Editing a nanobody against small ribosomal subunit protein uS8

The target is bacterial small ribosomal subunit protein uS8: MANTNDPISDFLTRIRNAQIAHHSKVVMPGSKMRLGMAQILQRAGYVATAEFRNEGPQGVVELELRYDDADEPMITSLTRVSRPSRRVYVGVSEIPDVLNGLGIAILSTSKGLLTDKEARAAKVGGEVLCEIY

The starting nanobody, numbered sequentially along its chain, is: QLQLVESGGGLVQAGGSLRLSCTASGSYVYIGWFRQGPGKEREFVAVIEADDGNTYYVDSVKGRFTISRDNAKNTLYLQMNSLKSEDTAVYYCAARSSINLTKDYWGKGTRVTVSS

Modelled complex:
């Protein structure tokens, strides 16, 4: 790994690698951020489950990956938007629309981690962490 | 400013083929095709990512449409085979800016009419 101080990129990379390897589950060290992002992926339908287990010093986050009837991953793309070297913040009117609503963006907001649709409904902007489709 | 210019639209018989082109004036993180049929909202068709070339298609065109590009010409293509009347639409090229990562740029569109 070339850069370990970007925990959001690390989260996305672990999922991408697990899908390439066709694993059924991804297990990673726990954090509020990782659990929150995993739960968004679950409620958006990209993963089957997103759970925290109280194991070891910081716990673990476990995601159960989904594959369609053609055995293709449910997640086609995981793209980091805001990076430590270049942060991306938007107001409500600037929240991105991912593939005309087919995908999602995950935002860090004053009300917590939200999808683009949830952030619009709550009328909050924030930092655009990533886009998934 | 990223500019996108589509071409290749026209009238084609059902079951026929057509190839659309889109020339981009700059860099993008992903670029793709959208379409708007008569009386319908604009919908996603296909996208290709700039870095790794991954592609994604709406289910209704899988197996019939192929998105590709020529990086030397900075040109995106959509090969449309086995065309159906429901494919009749104005086709738009659109790209996510590599400079402003939340900004999309759109072409003016090219019309495709599929006759039965």
């Amino acid at each position: 790994m070339a850069n370990t101080n970007d925990p959001i990129s690390d989260f996305l990379t672990r999922i991408r690698n697990a899908q390439i390897a066709h694993h059924s589950k991804v297990v990673m060290p726990g954090s509020k951020m990782r659990l929150g992002m995993a739960q968004i992926l679950q409620r958006a339908g990209y993963v089957a489950t997103a759970e925290f287990r109280n194991e070891g010093p910081q716990g673990v986050v476990e995601l159960e990956l989904r594959y369609d009837d053609a055995d293709e991953p449910m997640i086609t793309s995981l793209t980091r938007v805001s990076r430590p070297s270049r942060r991306v913040y938007v107001g409500v009117s600037e929240i991105p629309d991912v593939l005309n609503g087919l995908g999602i963006a995950i935002l860090s907001t004053s009300k917590g981690l939200l999808t683009d649709k949830e952030a619009r409904a709550a009328k909050v902007g924030g930092e655009v962490l990533c886009e998934i489709y | 400013q990223l500019q996108l210019v589509e071409s290749g639209g026209g009238l084609v018989q059902a079951g026929g083929s057509l190839r659309l082109s889109c020339t981009a004036s700059g860099s993008y993180v992903y670029i793709g095709w959208f379409r708007q049929g008569p009386g319908k909202e604009r919908e996603f068709v296909a996208v290709i990512e700039a870095d790794d070339g991954n592609t994604y298609y709406v289910d209704s065109v899988k197996g019939r449409f192929t998105i590709s590009r020529d990086n030397a010409k900075n040109t995106l293509y959509l090969q449309m085979n086995s065309l159906k009347s429901e494919d009749t639409a104005v086709y738009y090229c659109a790209a996510r800016s590599s400079i402003n990562l939340t900004k999309d740029y759109w072409g003016k569109g090219t019309r495709v009419t599929v006759s039965s």

All structures and outcomes here are computed, drawn from predicted complexes assessed at the interface, and none is measured.

What happens when the binder's Tyr30 goes to Arg in CDR1 and Thr102 to Ile in CDR3? Predicted affinity rises, and this becomes the parent sequence, the basis for further edits. A hydrogen bond from Tyr30 to Glu131, on a target strand, gives way to a salt bridge. Ile102 rests against target Val90 as threonine did, but is more hydrophobic. Either edit could account for the gain.

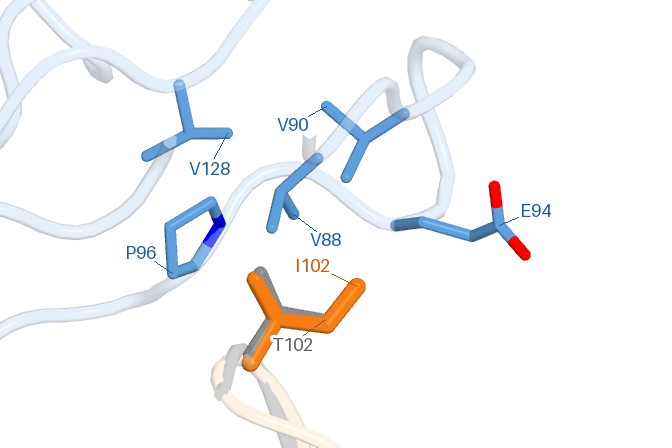
Thr102 to Ile near target Val88, Val90 and Pro96, with the old side chain gray, the new one orange and target residues blue. Here and below, any dashes link polar atoms that lie close in one sampled model; a bond that most other predictions lack is treated as absent in the text.

How does the binder respond to Arg30 to Glu? Predicted affinity falls sharply, so the parent sequence stays. Arg30 paired with target Glu131, whereas the variant cannot be placed reliably. Bringing two negative charges together probably turns attraction into repulsion.

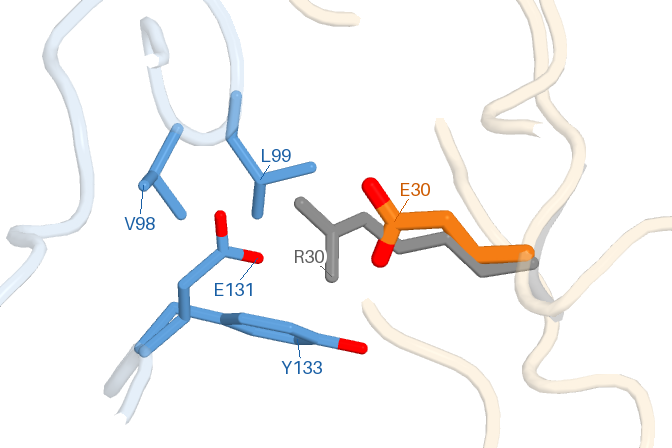
Arg30 to Glu, laid onto the parent's pose, near target Glu131 and Tyr133.

What about Val47 to Tyr with Glu49 to Ile, around the start of the binder's CDR2? The calculation strongly disfavors the pair, and it is dropped. In the parent, Val47 lies against target Leu99 and Tyr133, and Glu49 hydrogen-bonds to that tyrosine. The variant has no dependable binding arrangement, perhaps through crowding at 47, lost polarity at 49, or both.

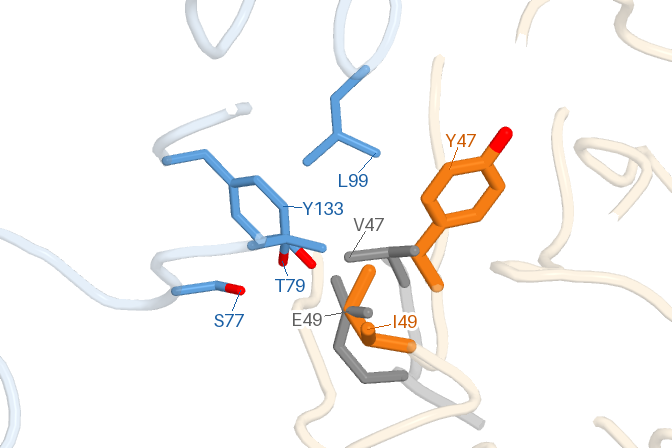
Val47 to Tyr and Glu49 to Ile near target Ser77, Leu99 and Tyr133.

What does Arg96 to Asn do in the binder's CDR3? It brings a large predicted loss and is not kept. Arg96 forms a salt bridge with target Glu131 and a hydrogen bond to the backbone of target Asp97. Short, neutral asparagine probably cannot do both jobs, and the binder's position becomes uncertain.

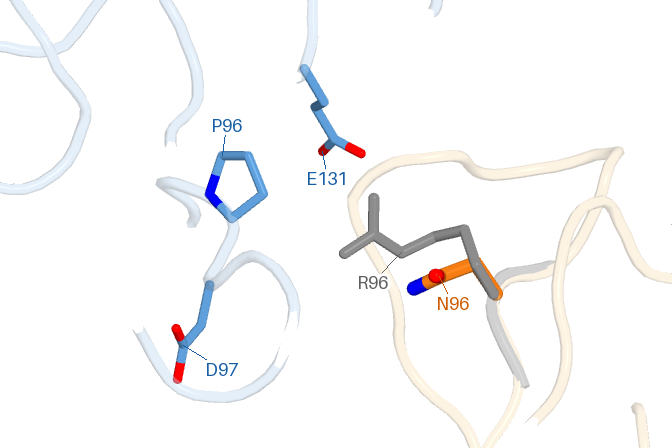
Arg96 to Asn, laid onto the parent's pose, near target Asp97 and Glu131.

How does the binder fare with Glu49 to Met? Predicted binding is much weaker, and the parent sequence stands. Glu49 both leans on target Tyr133 and hydrogen-bonds to it. Methionine offers length but little hydrogen bonding, which may be why no convincing complex emerges.

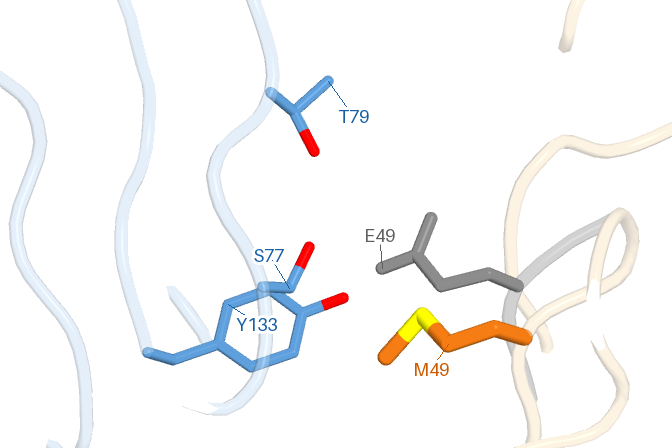
Glu49 to Met beside target Ser77, Thr79 and Tyr133.

What if a step combines the binder edits Thr55 to Leu and Arg96 to Asn? It is predicted to be very damaging, and both are discarded. Thr55 only grazes target Thr76, while Arg96 holds target Asp97 and Glu131. The variant lacks a reliable placement, as with Asn96 alone, so the leucine's effect is unknown.

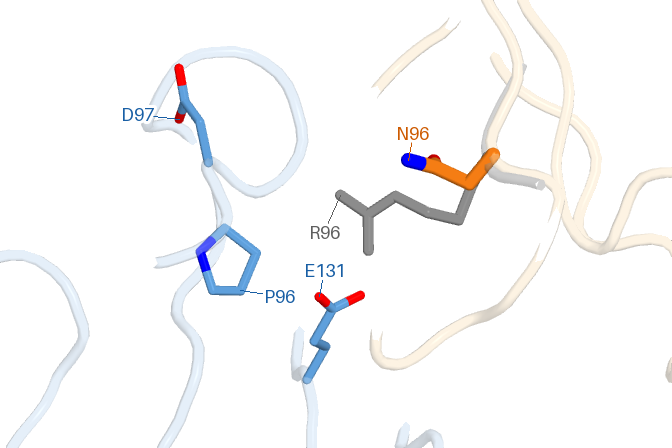
Arg96 to Asn, overlaid on the parent's pose, with target Pro96, Asp97 and Glu131.

What follows from Tyr56 to Arg, just past the binder's CDR2? It is predicted to be tolerated, with about the same outcome, and the parent keeps tyrosine. The ring sits against target Thr76, Leu99 and Tyr133. Arginine retains Thr76 and Tyr133, suggesting that its long side chain can stand in for much of the ring.

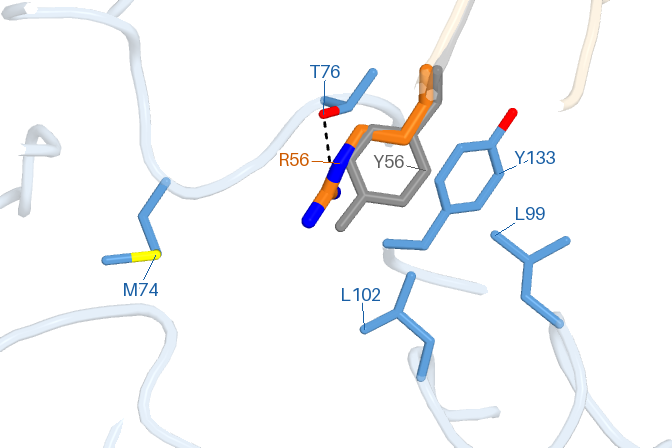
Tyr56 to Arg near target Thr76, Leu99 and Tyr133.

And Leu101 to Asp, in the binder's CDR3? Predicted affinity falls, so the edit is left behind. Leucine brushes target Val81, Arg86 and Val88. With aspartate the binder sits differently, and position 101 lightly meets target Lys32 and Met33 instead. A charge may be a poor match for the two valines at the original site.

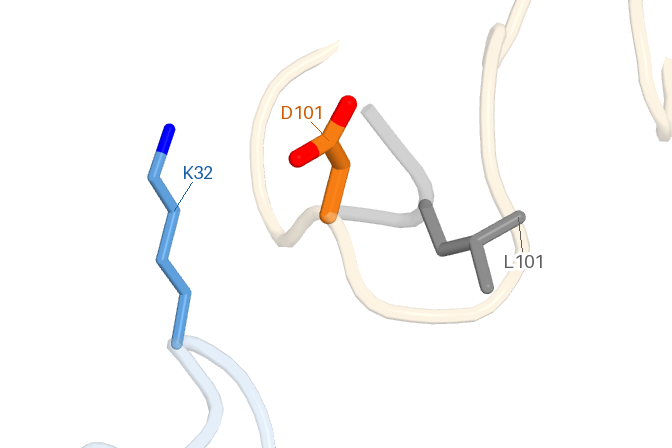
Leu101 to Asp near target Lys32, with the old binder laid onto the new pose.

What is the effect of the binder edit Glu49 to Val? The predicted loss is large, and the parent is unchanged. Valine's short, nonpolar side chain cannot reproduce glutamate's hydrogen bond to target Tyr133, a plausible reason why the modelled complex is unreliable.

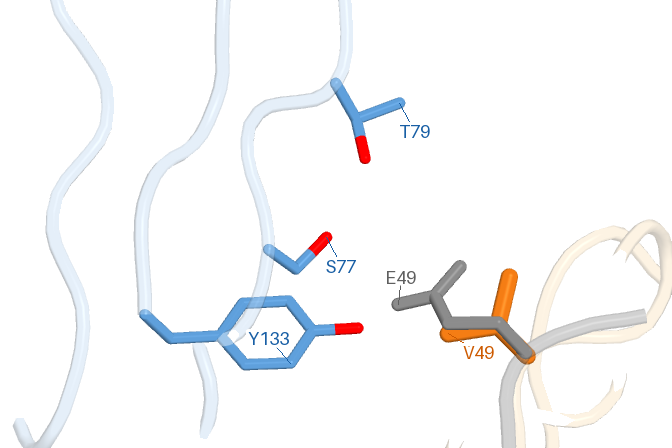
Glu49 to Val beside target Ser77, Thr79 and Tyr133.

How does Ile102 to Met affect the binder? It is heavily disfavored by the calculation and set aside. Isoleucine nestles against target Val90, while the variant finds no clear docking position. Both residues are hydrophobic, so shape may matter, with compact, branched isoleucine or threonine fitting where a longer chain does not.

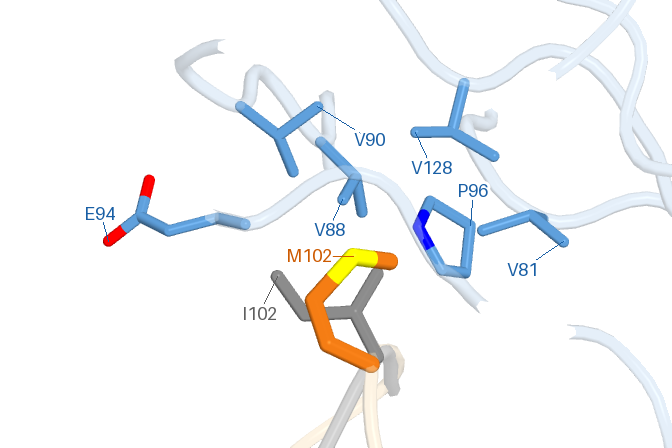
Ile102 to Met among target Val88, Val90 and Pro96.

What comes of changing the binder's Arg96 to His? Predicted affinity drops steeply, and arginine stays. Histidine is shorter and mostly uncharged, so it probably cannot span target Asp97 and Glu131 as arginine does. No trustworthy arrangement results.

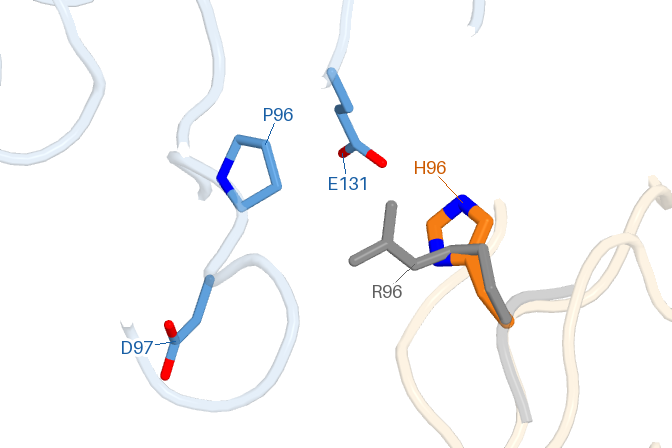
Arg96 to His, laid onto the parent's pose, near target Asp97 and Glu131.

What if the binder takes Glu49 to Met together with Ile102 to Thr? Predicted binding is weaker, and neither edit is kept. Met49 only skims target Thr79 and Tyr133, without glutamate's hydrogen bond, while Thr102 keeps target Val90 and adds Pro96. The contacts do not clearly explain why this loss is milder than with Met49 alone.

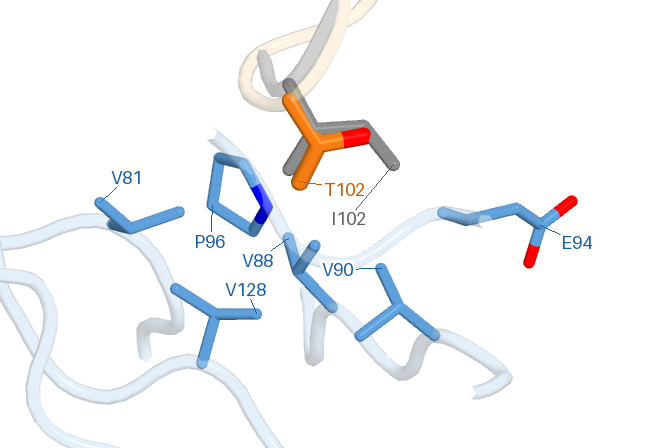
Ile102 to Thr among target Val88, Val90 and Pro96.

Where does Tyr56 to Gln leave the binder? It is predicted to be severely damaging and is rejected. Tyrosine covered target Thr76, Leu99 and Tyr133, and the variant's placement is in doubt. Glutamine may offer less packing surface than either tyrosine or arginine.

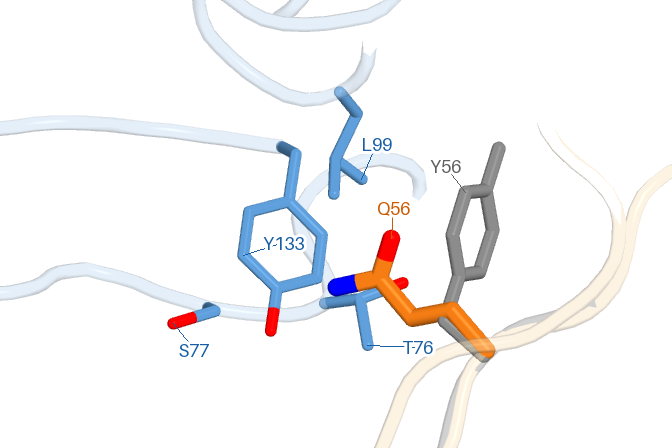
Tyr56 to Gln, laid onto the parent's pose, near target Thr76, Leu99 and Tyr133.

What does the binder edit Leu101 to Val bring? This step gives a predicted gain and supplies the new parent sequence. The smaller valine makes the same glancing contacts as leucine with target Val81, Arg86 and Val88, so the contacts leave the gain unexplained.

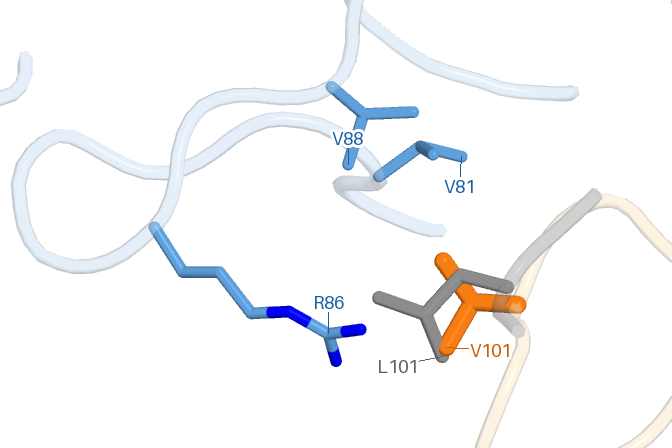
Leu101 to Val near target Val81, Arg86 and Val88.

How do Arg30 to Gly and Val101 to Leu act together in the binder? Predicted binding is far weaker, and both are dropped. Glycine cannot form the salt bridge to target Glu131, and the binder has no settled position. Leu101 sat beside target Val81, Arg86 and Val88 in the previous parent, which points to Gly30 as the main cause.

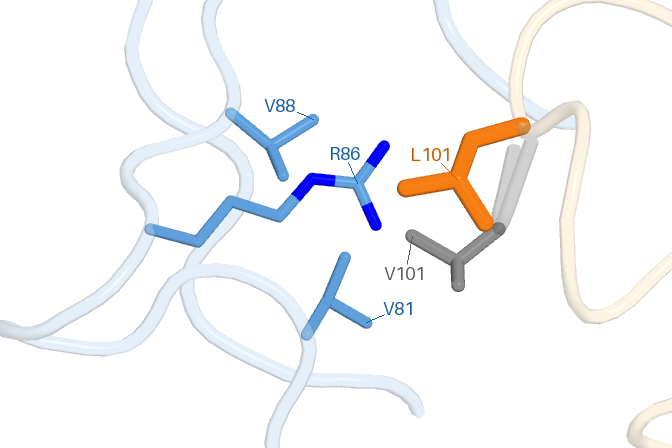
Val101 to Leu, laid onto the parent's pose, near target Val81, Arg86 and Val88.

What about Glu49 to Asn with Asn54 to Arg, both in the binder's CDR2? The result is a large predicted loss, and the parent holds. In this parent, Glu49 hydrogen-bonds to target Ser77 and Tyr133, and Asn54 just reaches target Thr76. The variant's structure is too uncertain to show which edit is responsible.

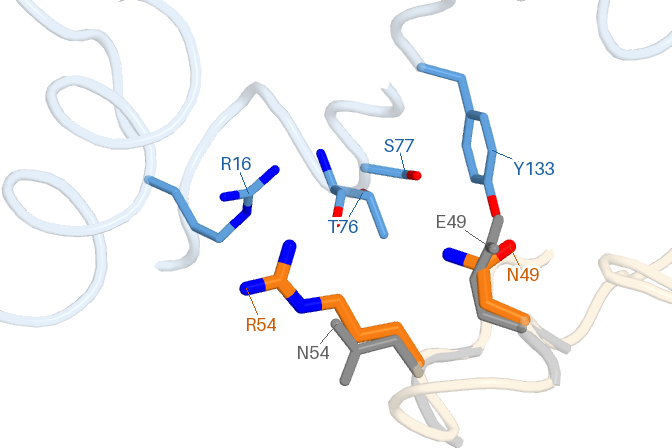
Glu49 to Asn and Asn54 to Arg, laid onto the parent's pose, near target Arg16, Thr76, Ser77 and Tyr133.

What happens when the binder combines Glu49 to Asn, Asp51 to Ala, Ser98 to Ala and Val101 to Leu? The calculation favors this step, and all four edits are carried forward. Asn49 keeps the hydrogen bond to target Ser77 but gives up Tyr133. Positions 51 and 98 make no consistent target contact before or after, and position 101 keeps its faint ones. The contacts do not account for the gain, and no single edit can be credited.

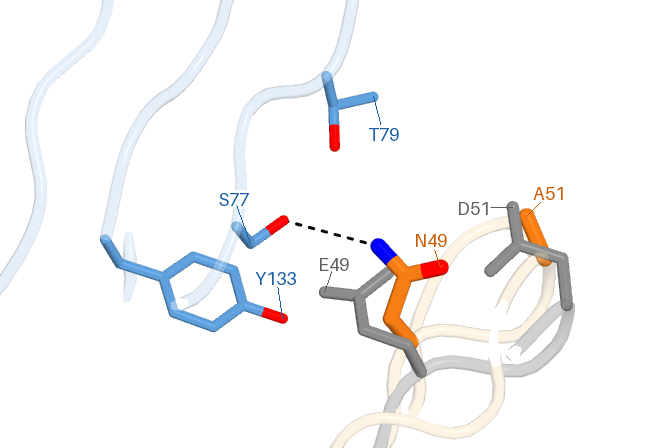
Glu49 to Asn and Asp51 to Ala, with target Ser77, Thr79 and Tyr133.

This is the best design overall, with a confidently modelled interface and much stronger predicted binding than the start. It carries Tyr30 to Arg, Glu49 to Asn, Asp51 to Ala, Ser98 to Ala and Thr102 to Ile: QLQLVESGGGLVQAGGSLRLSCTASGSYVRIGWFRQGPGKEREFVAVINAADGNTYYVDSVKGRFTISRDNAKNTLYLQMNSLKSEDTAVYYCAARSAINLIKDYWGKGTRVTVSS

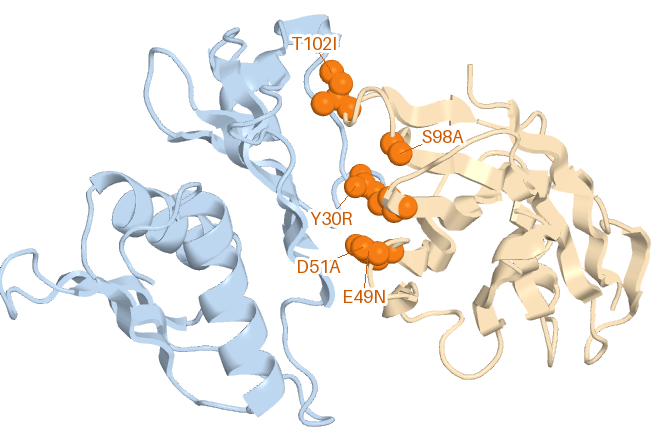
The final complex, with the target pale blue, the binder pale orange and side chains that differ from the start as orange spheres.

What, then, does this target want from a binder? The predictions favor arginines at binder positions 30 and 96, both pairing with target Glu131. They also favor a compact, branched residue at 102, where isoleucine meets target Val88, Val90 and Pro96, and a large one at 56, tyrosine or arginine, against target Thr76 and Tyr133. Position 49 does best with a hydrogen-bonding partner for target Ser77 or Tyr133, either glutamate or, depending on the accompanying edits, asparagine. Valine or leucine suits 101.

Binder Phe34, Phe44 and Val47 cover the target loop around Leu99, while binder Arg42 and Ile99 make backbone hydrogen bonds with target Asn100 and Arg86, respectively, though no step tests these alone. The predictions argue against losing either arginine at 30 or 96, and against nonpolar residues at 49, glutamine at 56, aspartate at 101 and methionine at 102.